# Reshaping a helical minibinder for a Lysobacter protein

Our starting design is a 91-residue minibinder that lays its first two helices against a STAS/SEC14 domain-containing protein from Lysobacter.

Target: MSERPAYTLRFEPREQYLYAHVEGPEDTYEVSVAYWTEIEARCRADGVRRLLVVEELAGTAVPAEMADVVSALIAMGFRDMRIAYVDATEDAGLLVAAERRVTSAGLTGRVFRGEKEAERWLLADPVVVEPGQPAVAAACRAAEEATDGRCNSPVQALR

Starting design: LDEQLLKAKLKLIKIFGRDGWRKYPAERLRFLSLAYQVQENPDNPSIEKLEKLIEVLEILEEANKDDEKIKEEIEEIKEDVKEIIKEVKSQ

Here is the predicted structure of the unmutated complex.
């Protein structure tokens, strides 16, 4: 007997973006693609191109499923959107990996732990984006510039 | 149109559950992509692309021909898409 995916998705239209909140007991491919499909339909209906998604799904995504979710987002047409994704409870390494998959696939997306930072980035003017402001890579380069030593770990760079 | 295609997409996603990404990722991605392309021109939806959606569903139906529940669910989705084609042709 197979179980159906379960999640609760709530939308909150805001002045400059759509807010979406999703919560549920599992973080699987089926759950993710389903709620992103509903998000796409709502963005299409409202004519919205800026999106803030707060995810509170229990469990940890399998890396292969994360890649398949990103492929589904491309197929659904999210390439033309600006997406801020918030997950306050997920492992930092998985969040970095998720952001890298998103950007490598050509999506305009960033991953955050908090809504404040996500909204700030979402509303920033893309024309004035500075190349020296990426989160993890900039921290590694700054550490390398500060010492003659080597920075082999993002953890050391964040100190 | 958009509501009918949303329903079709959600039904397809749910059929394969947790194992879906392993079995037919290309067919599901193609279905999602074709549906998106039809929705990009809502005033004149492409009958050709709608027929291609049915073709993808027929591939999935044949691949699962020994599972009567999956066949029935795919046939429901095919009927939903055929109704969209009928409505587009009536204009």
């Amino acid at each position: 007997m197979s179980e159906r995916p379960a999640y609760t998705l709530r939308f909150e239209p805001r002045e400059q973006y759509l807010y979406a909140h999703v919560e549920g007991p599992e973080d699987t491919y089926e759950v993710s693609v389903a709620y992103w499909t509903e998000i796409e339909a709502r963005c299409r209906a409202d004519g919205v191109r800026r999106l803030l998604v707060v995810e509170e799904l229990a469990g940890t995504a399998v890396p292969a499923e994360m890649a398949d979710v990103v492929s589904a987002l491309i197929a659904m047409g999210f390439r033309d959107m600006r997406i801020a994704y918030v997950d306050a409870t997920e492992d930092a390494g998985l969040l970095v990996a998720a952001e890298r998959r998103v950007t490598s696939a050509g999506l305009t997306g960033r991953v955050f732990r908090g809504e404040k930072e996500a909204e700030r980035w979402l509303l920033a003017d893309p024309v004035v984006v500075e190349p020296g402001q990426p989160a993890v890579a900039a921290a590694c380069r700054a550490a390398e510039e500060a010492t003659d030593g080597r920075c082999n770990s993002p953890v050391q760079a964040l100190r | 149109l958009d509501e009918q295609l949303l329903k079709a997409k959600l039904k397809l996603i749910k059929i394969f559950g947790r194992d879906g990404w392993r079995k037919y990722p290309a067919e599901r991605l193609r279905f999602l992509s074709l549906a998106y392309q039809v929705q990009e021109n809502p005033d004149n939806p492409s009958i050709e692309k709608l027929e291609k959606l049915i073709e993808v569903l027929e591939i999935l139906e044949e691949a699962n021909k020994d599972d009567e529940k999956i066949k029935e669910e795919i046939e429901e989705i095919k009927e939903d898409v055929k109704e969209i084609i009928k409505e587009v042709k009536s204009q």

On binder helix 1, Leu6, Leu10 and Ile13 cover the target helix around Ala34 and Thr37. On helix 2, Leu29, Leu32, Ser33 and Tyr36 follow the target from Ser71 to Gly77. Between them, binder Trp21 rests against target Tyr29 and Glu65.

Every structure here is computed, and every gain, loss or tie is an estimate rather than a measurement. Residues belong to the binder unless I assign them to the target.

## R18Y/R28L/S33R

R18Y/R28L/S33R is strongly disfavored by the calculation. Tyr18 gives up a salt bridge to target Glu26 for contacts including target Tyr29 and Asp68. Leu28 loses arginine's hydrogen bond to that tyrosine, while Arg33 still meets target Ala75. The binder shifts and Trp21 stops packing against target Glu65 and Asp68, which may outweigh the gains.

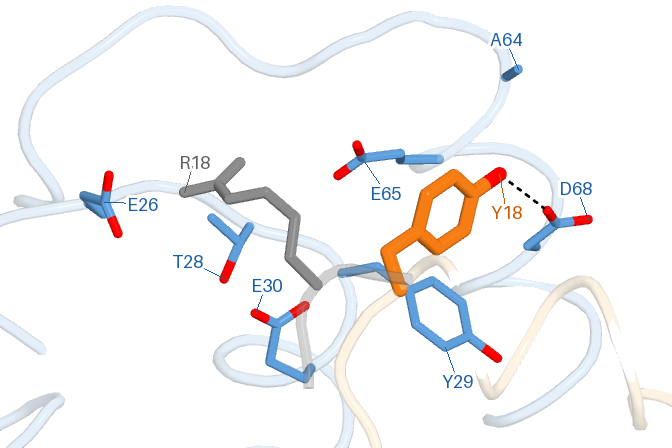
R18Y near target Glu26, Tyr29 and Asp68, with the old side chain gray, the new one orange and target residues blue. The close-ups each come from a single predicted structure, whose polar contacts are dashed; some don't hold up in repeat predictions, and the text doesn't count them.

## L32F/S33K/Q39E

Back on the starting design, L32F/S33K/Q39E gives a far poorer predicted binder, with no reliable placement. Phenylalanine may crowd target Ala72 and Met76, where leucine fits, but Ser33 and Gln39 also touch the target and could share the blame.

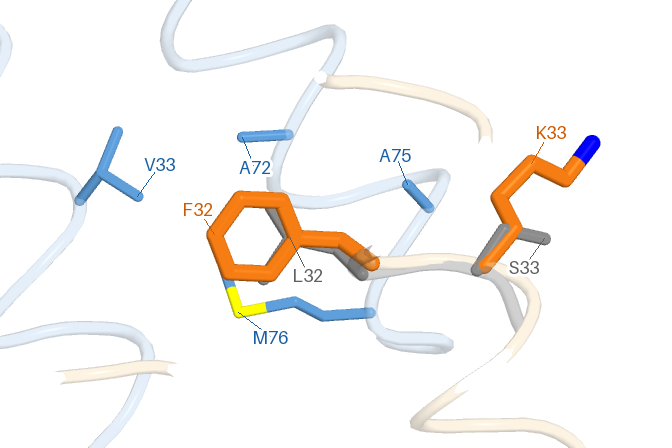
L32F and S33K overlaid on the earlier pose, beside target Ala72, Ala75 and Met76.

## D2Q/L29K/E40W

The calculation heavily disfavors D2Q/L29K/E40W and leaves its position uncertain. Leu29 normally lies against target Ser71 and Ala72, where lysine's charge would plausibly lack a partner. The other mutations alter the surroundings of target Arg44.

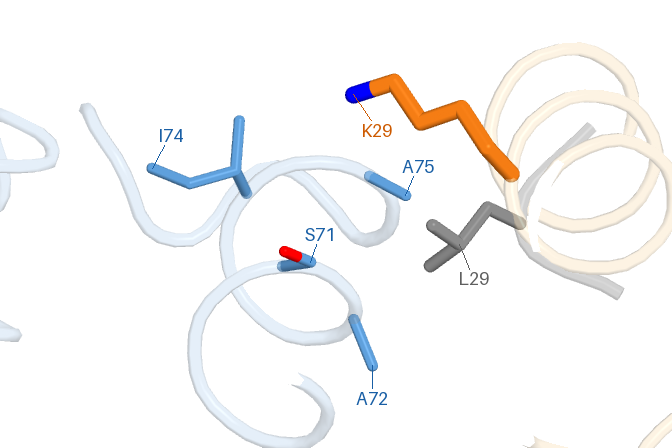
L29K on the earlier pose, near target Ser71 and Ala72.

## K14R/Q39N/E40R

K14R/Q39N/E40R is also a much poorer predicted binder, without a convincing pose. Gln39 makes a backbone hydrogen bond with target Arg44. Shorter asparagine may fit less well there, and Arg40 could repel the target's arginine.

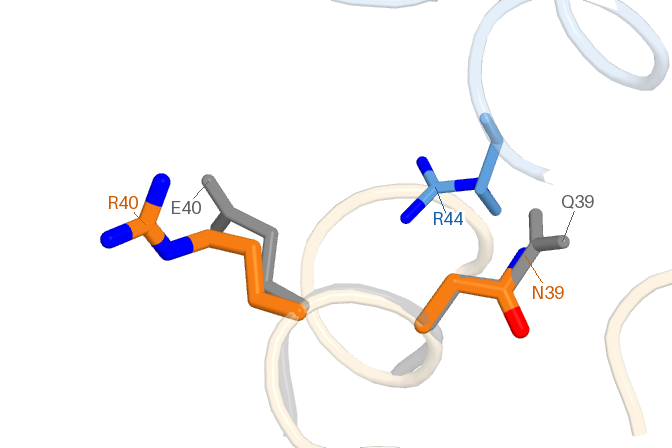
Q39N and E40R on the earlier pose, beside target Arg44.

## L6F/L32T

With L6F/L32T, predicted binding falls sharply, and no dependable complex emerges. Phenylalanine may be too bulky against target Thr37 and Ala41, or threonine too small and polar to cover target Ala72 and Met76.

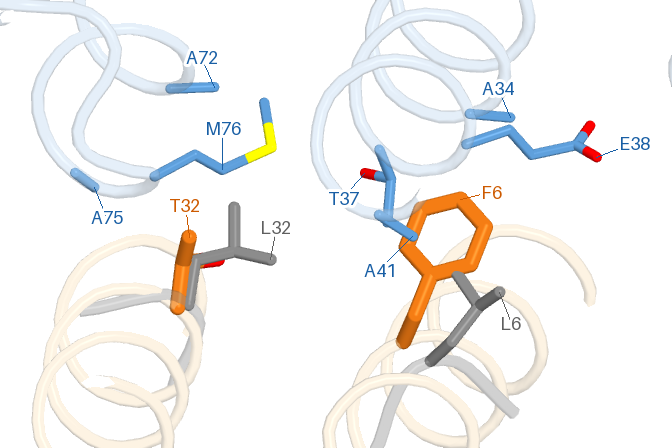
L6F and L32T on the earlier pose, with target Thr37, Ala41, Ala72 and Met76.

## L10S/L32Y/Q39D

The mutant L10S/L32Y/Q39D is strongly disfavored and cannot be placed reliably. Serine would remove much of Leu10's packing against target Ala34, Thr37 and Glu38. Meanwhile, tyrosine adds bulk beside target Met76, and aspartate shortens the reach toward target Arg44.

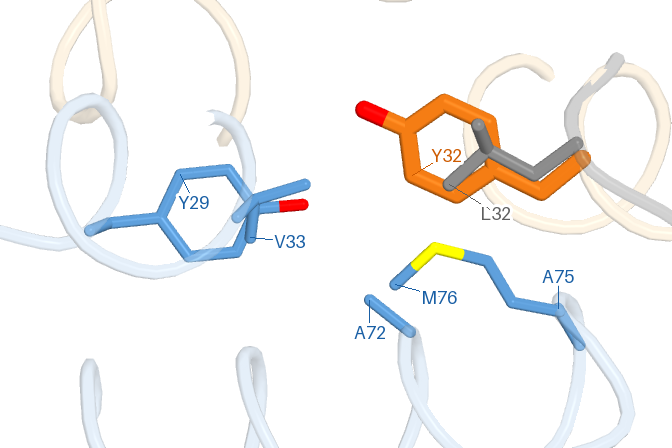
L32Y on the earlier pose, near target Ala72 and Met76.

## K14F/L29K

K14F/L29K makes a far poorer predicted binder, its orientation unresolved. Lys14 only grazes target Glu30, so suspicion falls again on charge at position 29, although neither mutation is tested alone.

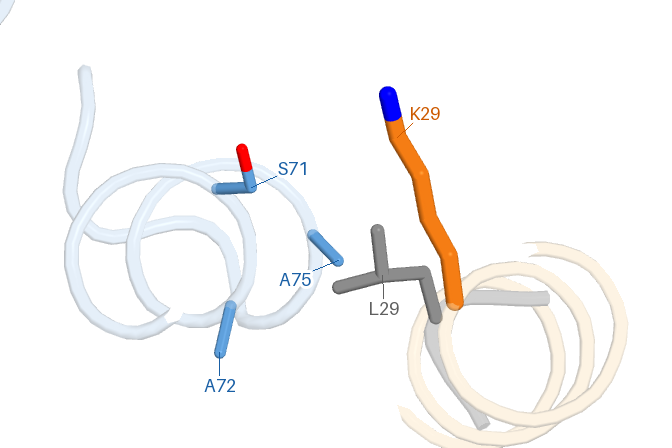
L29K on the earlier pose, facing target Ser71, Ala72 and Ala75.

## L10I/K14R/L29N

The calculation strongly disfavors L10I/K14R/L29N. Here we can see both helices loosen: Ile10 merely brushes target Glu38, and Asn29 hardly reaches the surface that leucine covers. Leu32 also loses target Met76. Since isoleucine is as hydrophobic as leucine, shape may matter at position 10.

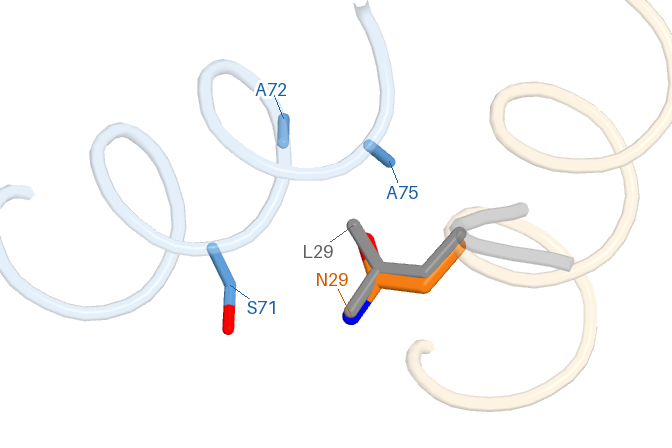
L29N beside target Ser71, Ala72 and Ala75.

## R22F/R28L/Y36H

R22F/R28L/Y36H is favored by the calculation and becomes the best design so far. His36 keeps tyrosine's packing against target Met76 and Gly77, adding hydrogen bonds to the target's Arg44 and Met76 backbone. Phe22 gains contact with target Glu65, and Leu28 stays against target Tyr29 without arginine's hydrogen bond.

Histidine's compact, polar ring is an attractive explanation, but it is not isolated. Notice that R28L also appears in our first, disfavored mutant: a combination's result need not apply to each member.

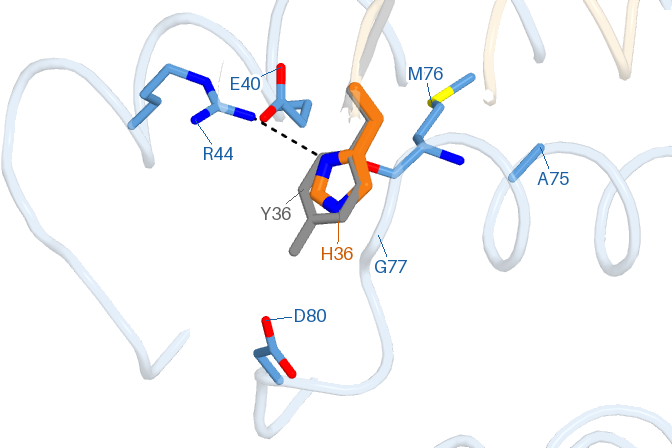
Y36H among target Arg44, Met76 and Gly77.

## F22L/L29I/L32D

Built on that new design, F22L/L29I/L32D is a much poorer predicted binder, lacking a trustworthy pose. Burying aspartate against nonpolar target Ala72 and Met76 is probably costly, and isoleucine's different branching may disturb the neighboring packing.

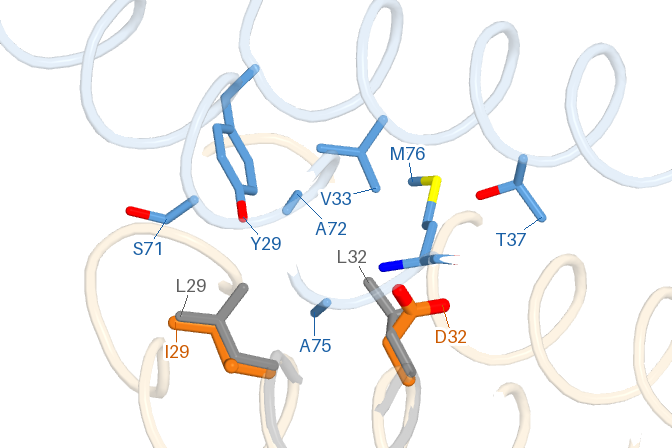
L29I and L32D on the earlier pose, near target Ser71, Ala72 and Met76.

## G17K/F22R

G17K/F22R yields a better predicted binder, and we carry both mutations forward. Lys17, like glycine, only skims target Glu30, and the restored Arg22 has no steady partner, so the contacts do not explain the gain. Evidently Phe22 is dispensable.

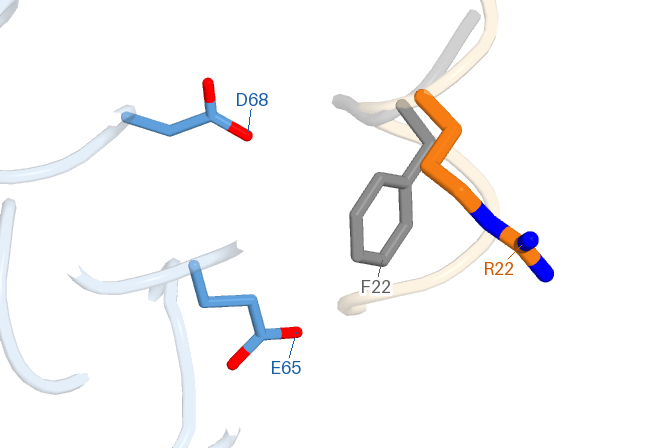
F22R near target Glu65 and Asp68.

## I13K/K17R

I13K/K17R is heavily disfavored, and its docking is uncertain. Ile13 nestles against target Val33, Ala34 and Thr37, a largely nonpolar patch that probably accommodates lysine poorly. Position 17, with little contact to lose, seems less responsible.

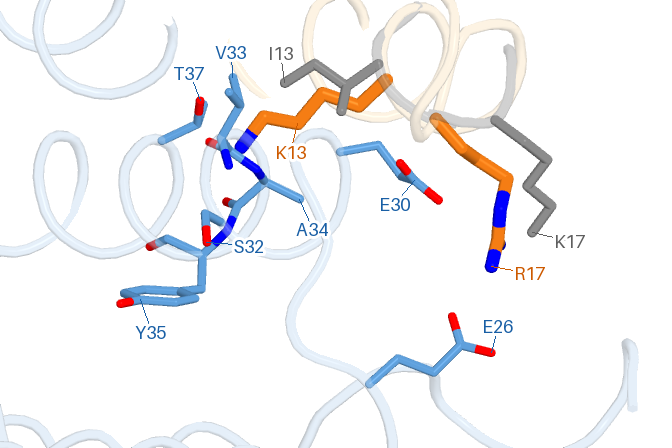
I13K and K17R on the earlier pose, near target Glu30, Val33 and Ala34.

## K7E/P25K/E55K

Predicted binding is essentially unchanged by K7E/P25K/E55K, so we leave these mutations behind. Lys25 gains a salt bridge to target Asp68, while positions 7 and 55 make no lasting contact before or after. Perhaps the new ion pair barely repays the cost of shedding water.

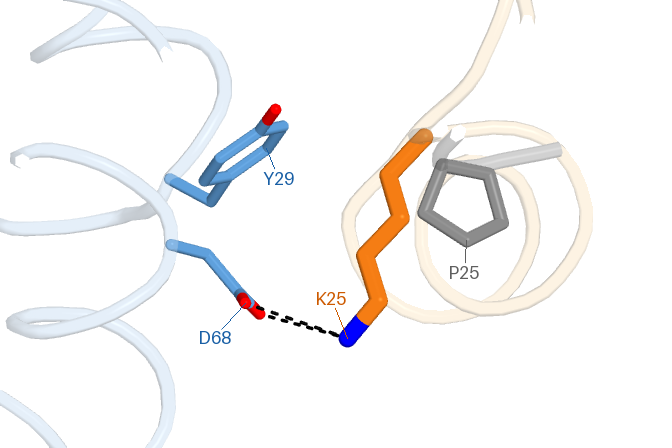
P25K beside target Tyr29 and Asp68.

## D2G/R18E/L29Y

The calculation strongly disfavors D2G/R18E/L29Y and settles on no clear arrangement. In the best design so far, Arg18 pairs with target Glu65, so glutamate could turn attraction into repulsion. Glycine removes a side chain touching target Arg44, and tyrosine may overfill Leu29's site.

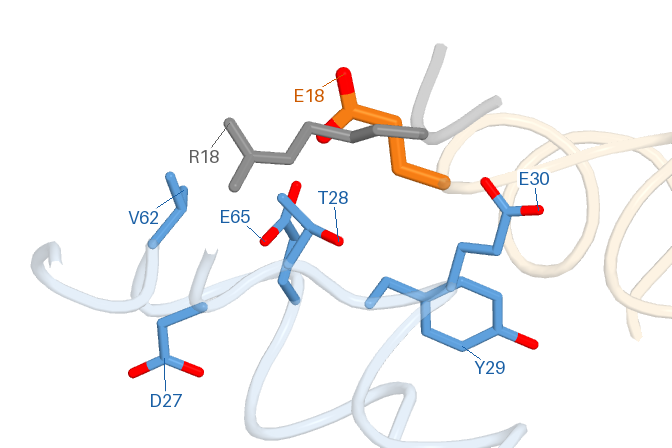
R18E near target Thr28, Glu30 and Glu65.

## K7E/K14A/D19I

K7E/K14A/D19I is a better predicted binder and becomes the best design so far. The target's N-terminal loop now joins in: its Arg4 forms a salt bridge with binder Glu7, and its Ser2 and Arg4 pack against binder Ala14. Lys17 gains target Pro5 and Glu30, while position 19 remains without a steady partner.

Glu7 makes no such bridge in the earlier, neutral mutant, so trimming Lys14 may give the loop room to approach.

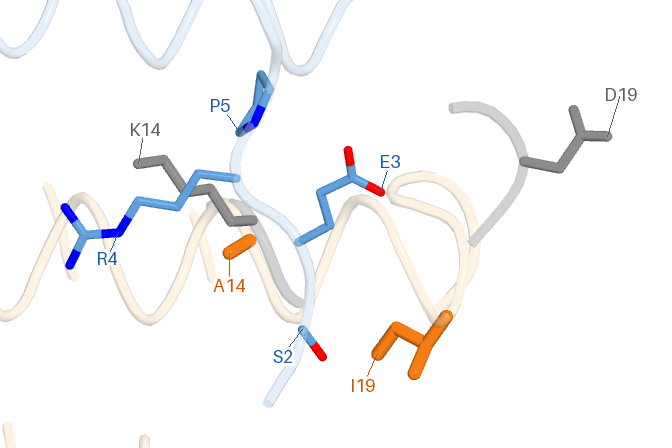
K14A and D19I with target Ser2 through Pro5.

## R22G/L29G/E73Q

From there, R22G/L29G/E73Q is sharply disfavored, with no credible placement. The glycines remove Leu29's packing and the salt bridge Arg22 now makes with target Glu65, and may loosen the backbone. Glutamine could also weaken Glu73's hydrogen bonds to target Met1 and Ser2.

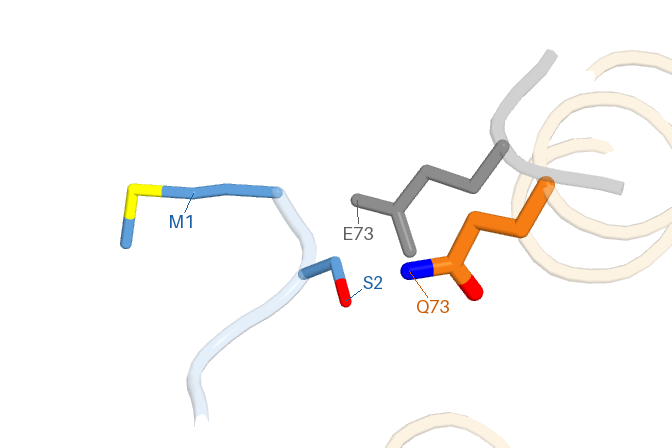
E73Q beside target Met1 and Ser2.

## K11L/A14E

K11L/A14E is a poorer predicted binder, though the drop is less severe. Neither new side chain holds the target, and the bridge from Glu7 to target Arg4 disappears, along with Lys17's contact with target Pro5. Like lysine, glutamate may be too large at position 14.

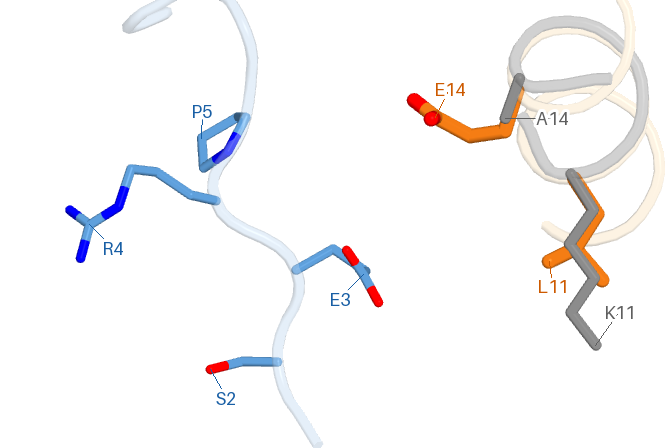
K11L and A14E near target Ser2, Glu3 and Arg4.

## L10I/L29M/E73Q

L10I/L29M/E73Q is strongly disfavored by the calculation. Met29 keeps leucine's partners, but Ile10 trades target Glu38 for target Arg4, and Gln73 loses the hydrogen bonds to target Met1 and Ser2. Ala14 and Arg18 also release that serine, suggesting a weakened hold on the loop.

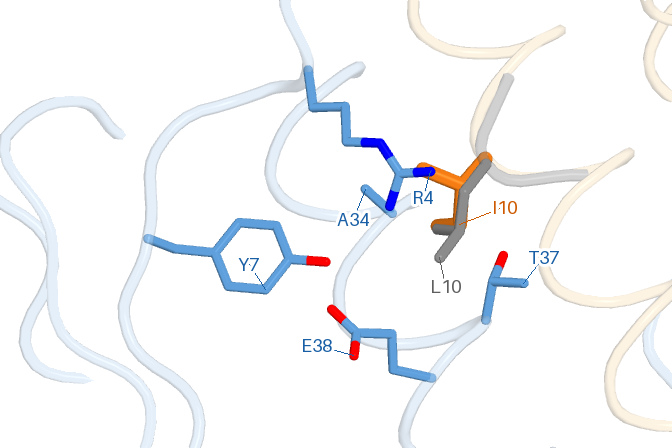
L10I among target Arg4, Ala34, Thr37 and Glu38.

## K7E/K14A/G17K/D19I/R28L/Y36H

The best design overall carries these six mutations and is a far better predicted binder than the start.

Final design: LDEQLLEAKLKLIAIFKRIGWRKYPAELLRFLSLAHQVQENPDNPSIEKLEKLIEVLEILEEANKDDEKIKEEIEEIKEDVKEIIKEVKSQ

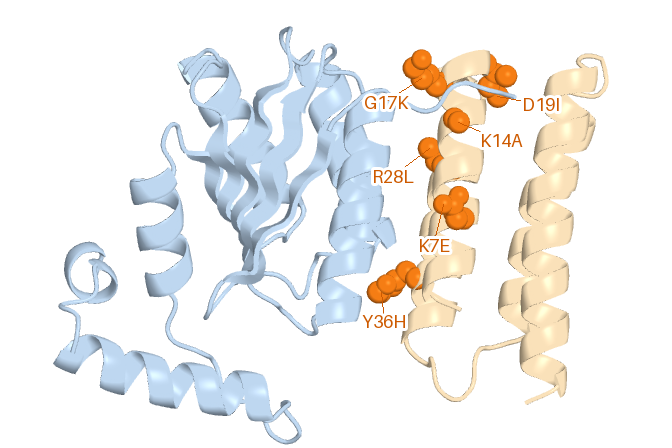
The final complex, with the target pale blue, the binder pale orange and side chains that differ from the start as orange spheres.

So what does this target want? The predictions favor closely fitting aliphatic side chains: Leu6, Leu10 and Ile13 along the target helix bearing Thr37, and Leu29 against target Ser71 and Ala72. Leu32 also seems worth keeping, although it is not among the final steady contacts. Nearby, they favor Trp21 and Leu28 against target Tyr29, His36 hydrogen bonding to the target's Met76 backbone, and Gln39 beside target Arg44.

At the edges, the favored design pairs Lys9, Arg22 and Glu7 with target Glu40, Glu65 and Arg4, respectively. A small Ala14 and an acidic Glu73 accommodate the target's N-terminus.

The predictions argue against charging, shrinking or reshaping the central hydrophobic residues, and against long side chains at position 14. Because every mutant combines changes, each of these preferences remains an inference.